# Nanobody mutations against the Ribonuclease P protein component

Target, the Ribonuclease P protein component from Planctomycetia: MAFRFQKSDRLLTSFEFQRVYESGMHAADDTLVVIVSPNSLAISRLGLAVSRKAGNAVMRNCWKRRIREAFRTTRSDFPIGLDIVVRPRKGGTPDSRLIHQSLSRLINKASKKTDSQSSSGGMTG

Starting nanobody, numbered sequentially along the chain: QVKLQESGGGLVQPGGSLRLSCASSVPIDDFVIMGWYRQAPGKQRELVAGIFDDGRTVYADSVKGRFTISRDDAKNTVFLQMNSLTTEDTAVYYCNALYIDDDTRERYWGQGTQVTVSS

All structures and outcomes were computed, and none was tested by experiment.

## 1. R56K + R105E

R56K + R105E ranked level with the parent, which was retained. Binder Arg56 had rested against target Phe17 and hydrogen-bonded to the Leu48 backbone, whereas lysine only grazed target Ser14. In CDR3, Glu105 exchanged arginine's hydrogen bonds to the backbone of target Tyr21, Glu22 and Gly24 for one to His26. Neither arginine appeared indispensable.

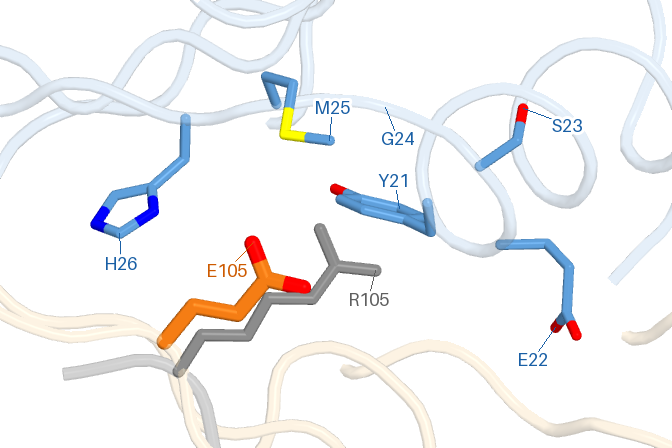
R105E beside target Tyr21, Glu22, Gly24 and His26, with the old side chain gray, the new one orange and the target blue. Throughout, dashed lines are the polar contacts of just the one model drawn; the discussion ignores those that don't recur across predictions.

## 2. D53Y + R56K

The calculation strongly disfavored D53Y + R56K. No reliable binding geometry emerged. Binder Asp53, in CDR2, had contacted target Ser51 and formed a salt bridge with Arg87. Because R56K had been tolerated in candidate 1, replacing this small acid with a bulky neutral ring was the likelier cause.

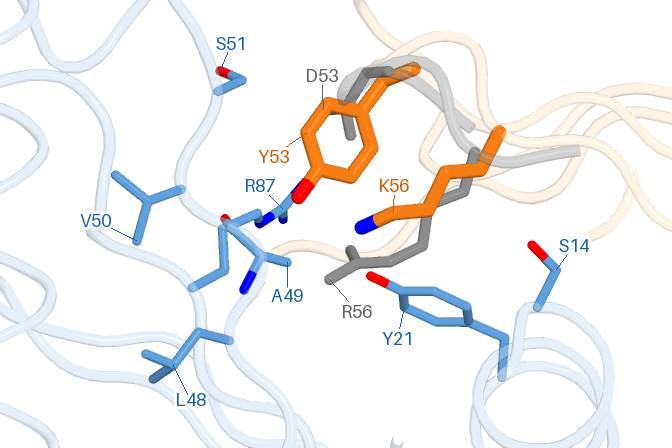
D53Y + R56K near target Ser14, Leu48, Ser51 and Arg87.

## 3. T104D + R107M

T104D + R107M was inferior by the score. Binder residue 104 only brushed target His26, as either threonine or aspartate. The clearer change was at CDR3 position 107, where arginine's salt bridge to target Glu22 vanished and uncharged methionine found no lasting partner.

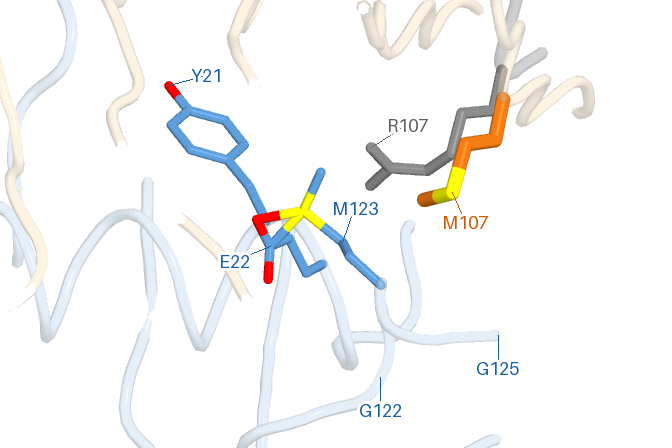
R107M near target Tyr21 and Glu22.

## 4. I33Y + R56W

I33Y + R56W ranked far worse. The complex could not be modelled with confidence. Binder Ile33, in CDR1, had lightly touched target Gln18, while Arg56 had lain against target Phe17. Either large aromatic replacement might have crowded the interface.

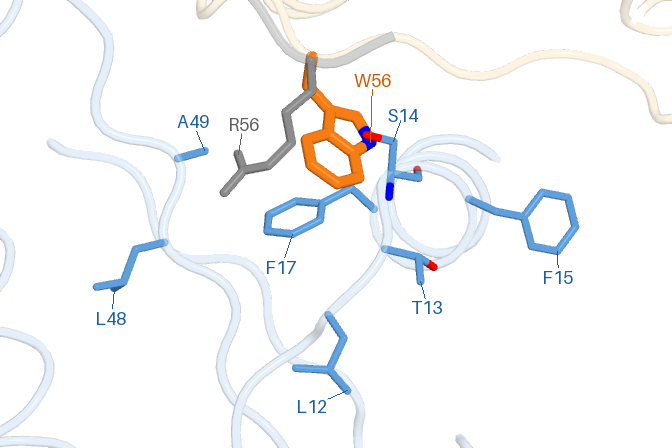
R56W, overlaid on the parent's pose, near target Ser14, Phe17 and Leu48.

## 5. D54V + L98P

By the score, D54V + L98P was greatly inferior. Its placement on the target was uncertain. Binder Asp54 had skimmed target Leu48 through Ser51, and Leu98 had leaned on target Tyr21. Proline may have distorted the base of CDR3, or branched valine may have disturbed CDR2.

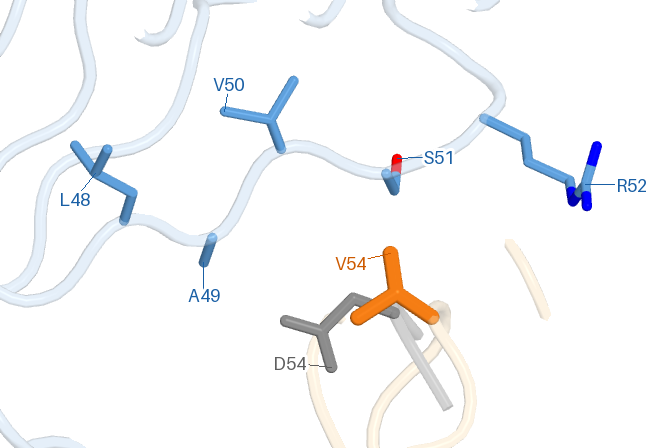
D54V, overlaid on the parent's pose, beside target Leu48 through Arg52.

## 6. D54I + D103S

D54I + D103S was heavily disfavored and gave no dependable model. Both binder aspartates had made only marginal contacts, Asp54 with target Leu48 through Ser51 and Asp103 with target His26. Those contacts did not explain the result, although a second setback involving position 54 suggested a role in shaping CDR2.

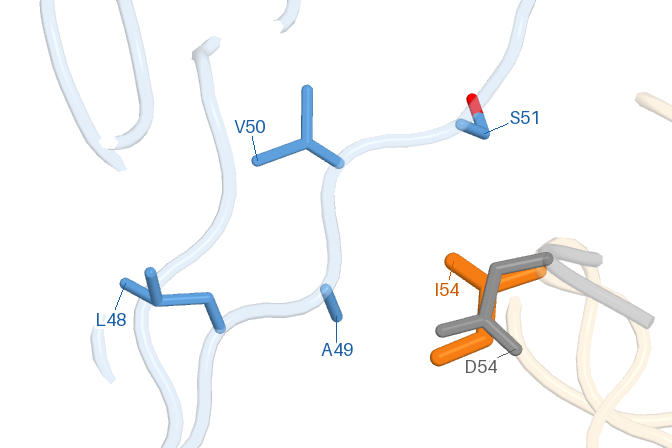
D54I, overlaid on the parent's pose, beside target Leu48 through Ser51.

## 7. I33V + R56K

The calculation barely distinguished I33V + R56K from the parent, which stayed. Binder Val33 kept the faint contact with target Gln18, and framework Tyr37 gained a hydrogen bond to that residue. Binder Lys56 lay against target Phe17 without arginine's bond to the Leu48 backbone, which again appeared dispensable.

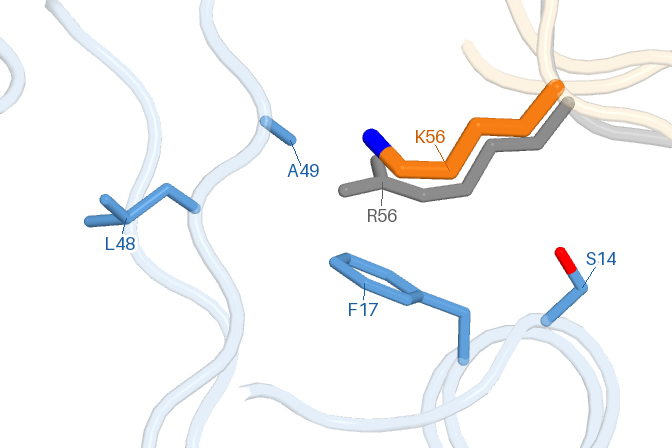
R56K near target Ser14, Phe17 and Leu48.

## 8. R56M + D101F

R56M + D101F ranked better and became the parent. Binder Met56 gave up the hydrogen bond to target Leu48 but settled against both Ser14 and Phe17, a plausible fit for a flexible nonpolar chain. In CDR3, Phe101 replaced a salt bridge to target Arg89 with packing against the same residue. Their separate contributions were unresolved.

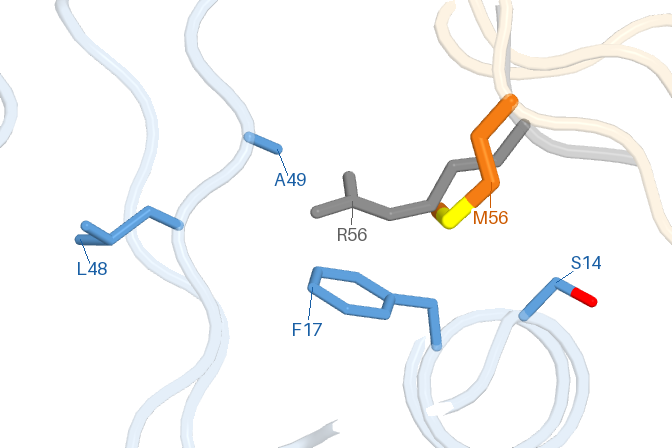
R56M near target Ser14, Phe17 and Leu48.

## 9. D53N + F101M

D53N + F101M proved far inferior by the score. Binder Asn53 lost the salt bridge to target Arg87, and Met101 contacted target Lys90 instead of Arg89. New links from binder Asp73 to target Arg52 and from the Ile100 backbone to target Arg87 did not compensate. Since asparagine resembles aspartate in size, charge probably mattered at position 53, though F101M may have contributed.

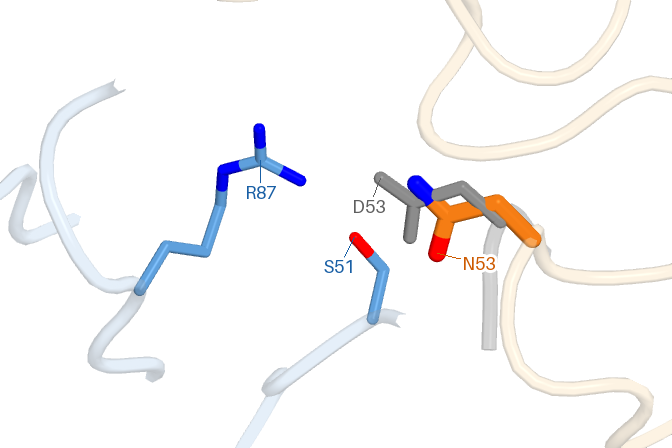
D53N beside target Ser51 and Arg87.

## 10. D54E + R105V

The calculation disfavored D54E + R105V. Binder Glu54 reached target Ala49, whereas aspartate had no persistent contact in this parent. Binder Val105 still touched target His26 but lost the hydrogen bonds to the Tyr21 and Glu22 backbone. As glutamate had been tolerated at 105, hydrogen-bonding ability may have mattered there more than positive charge.

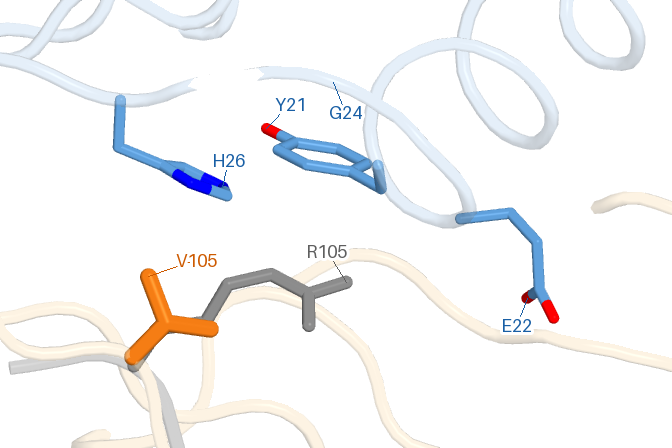
R105V near target Tyr21, Glu22, Gly24 and His26.

## 11. Y59L + R107N

Y59L + R107N ranked much worse. No convincing complex was predicted. Binder Tyr59 had only grazed target Phe15, but Arg107 had paired with target Glu22. Short, neutral asparagine could not supply that salt bridge, consistent with the decline in candidate 3.

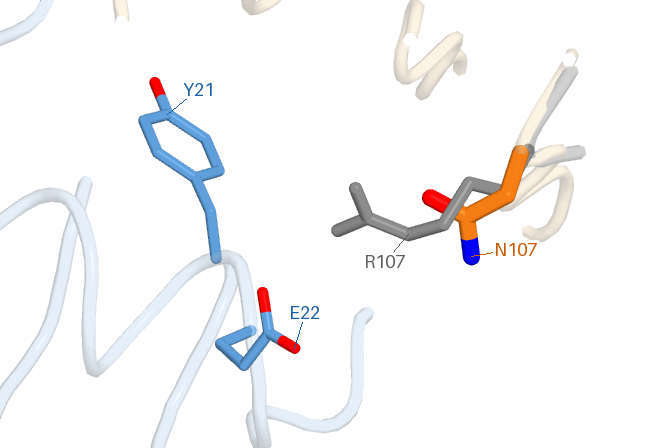
R107N, overlaid on the parent's pose, near target Tyr21 and Glu22.

## 12. V58H + Y59L

The score placed V58H + Y59L below the parent. Binder Val58 had nestled against target Ser14, Phe15 and Gln18. Histidine added a hydrogen bond to Ser14 but lost Gln18, and binder Leu59 lost tyrosine's slight contact with Phe15. Compact valine may have fitted this helix better, although Y59L had also featured in the previous setback.

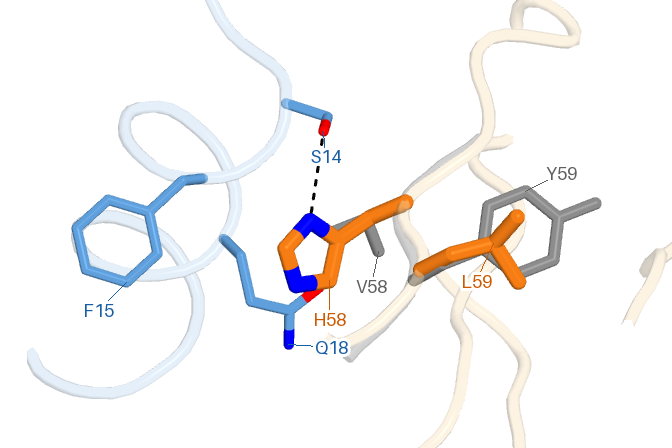
V58H + Y59L beside target Ser14, Phe15 and Gln18.

## 13. G55D + T57Q

G55D + T57Q was favored by the calculation and carried forward. Binder Gly55 had lacked a stable contact, whereas aspartate formed a salt bridge with target Arg52. Framework Asp73 also paired with Arg52, which brought like-charged binder Arg71 close to it. Binder Gln57 preserved the backbone hydrogen bond to target Ser14, so the new charge pairing was the likelier source of the gain.

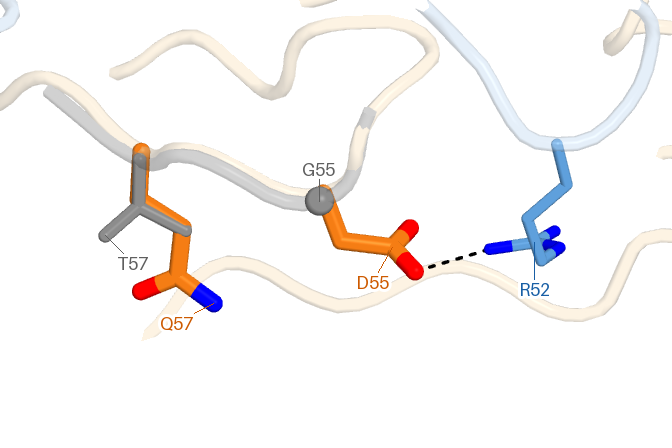
G55D + T57Q with target Arg52.

## 14. I33Y + R105P

I33Y + R105P fell far behind in the ranking. Its binding mode was left unresolved. Proline could not donate the hydrogen bonds that binder Arg105 had made to the backbone of target Tyr21 and Glu22. Tyrosine at binder position 33, near target Gln18, was also suspect, having appeared in candidate 4.

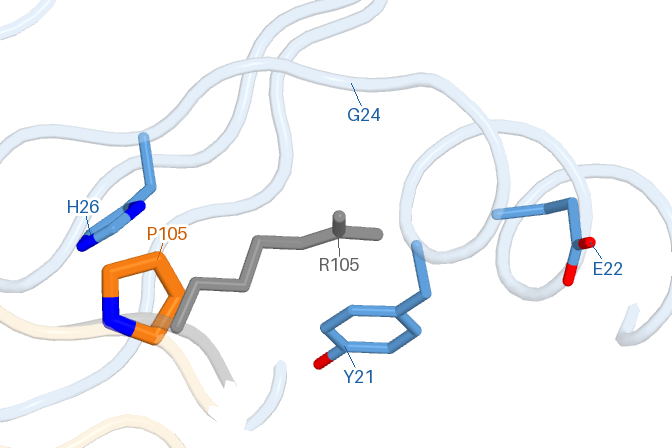
R105P, overlaid on the parent's pose, near target Tyr21, Glu22, Gly24 and His26.

## 15. F101D + D102L

Superior by the score, F101D + D102L became the parent. Restoring binder Asp101 recovered its salt bridge to target Arg89. Binder Leu102 gave up its own salt bridge and lay against Arg89 instead, keeping the backbone hydrogen bond to target His26. One acid beside one nonpolar residue plausibly suited arginine's charged tip and aliphatic stem, with this order preferred to the reverse arrangement in the previous parent.

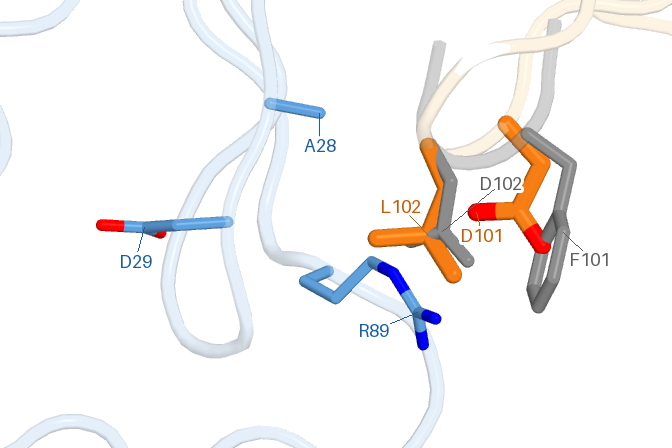
F101D + D102L near target Ala28, Asp29 and Arg89.

## 16. V32D + D55E

The calculation sharply disfavored V32D + D55E. Binder Val32 had touched target Tyr21 and Arg87. Aspartate kept Tyr21 and formed a salt bridge with Arg87, while binder Glu55 preserved the one to target Arg52. However, binder Asp53 lost its bridge to Arg87, and binder Asp29 and Asp30 lost theirs to target Lys53. New backbone hydrogen bonds and contact with target Ser51 did not compensate. Asp32 may have competed with Asp53 for Arg87.

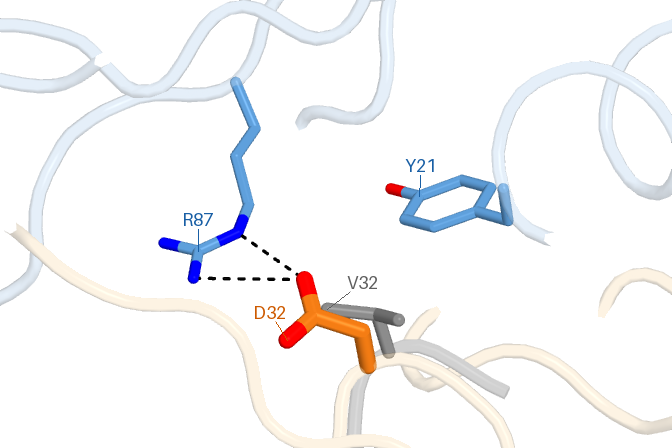
V32D beside target Tyr21 and Arg87.

## Final design and target preferences

Candidate 15 was the best overall, ranking far above the start with a confidently predicted interface. It carried G55D + R56M + T57Q + D102L, with position 101 back to aspartate.

Final sequence: QVKLQESGGGLVQPGGSLRLSCASSVPIDDFVIMGWYRQAPGKQRELVAGIFDDDMQVYADSVKGRFTISRDDAKNTVFLQMNSLTTEDTAVYYCNALYIDLDTRERYWGQGTQVTVSS

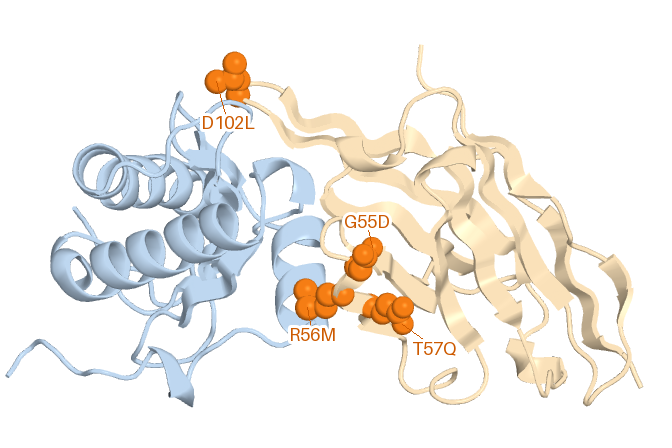
The final complex, with the target pale blue, the binder pale orange and side chains differing from the start as orange spheres.

The predictions favored acids facing the target's basic residues: binder Asp29 and Asp30 at Lys53, Asp53 at Arg87, Asp55 and Asp73 at Arg52, and Asp101 at Arg89, with nonpolar Leu102 alongside. Target Glu22 was matched by binder Arg107 and Tyr37, and a side chain capable of hydrogen bonding suited binder position 105.

Nonpolar binder residues supplied much of the remaining interface. Leu47, Phe52, Met56 and Val58 covered the target helix from Ser14 to Gln18, while Val32, Phe52, Leu98 and Ile100 surrounded target Tyr21.

Although mutations were only tested in pairs, the predictions argued against removing the charge at binder positions 53 or 107, replacing Asp54 or Tyr59, placing tyrosine at 33 or proline at 98 or 105, and adding an acid at 32.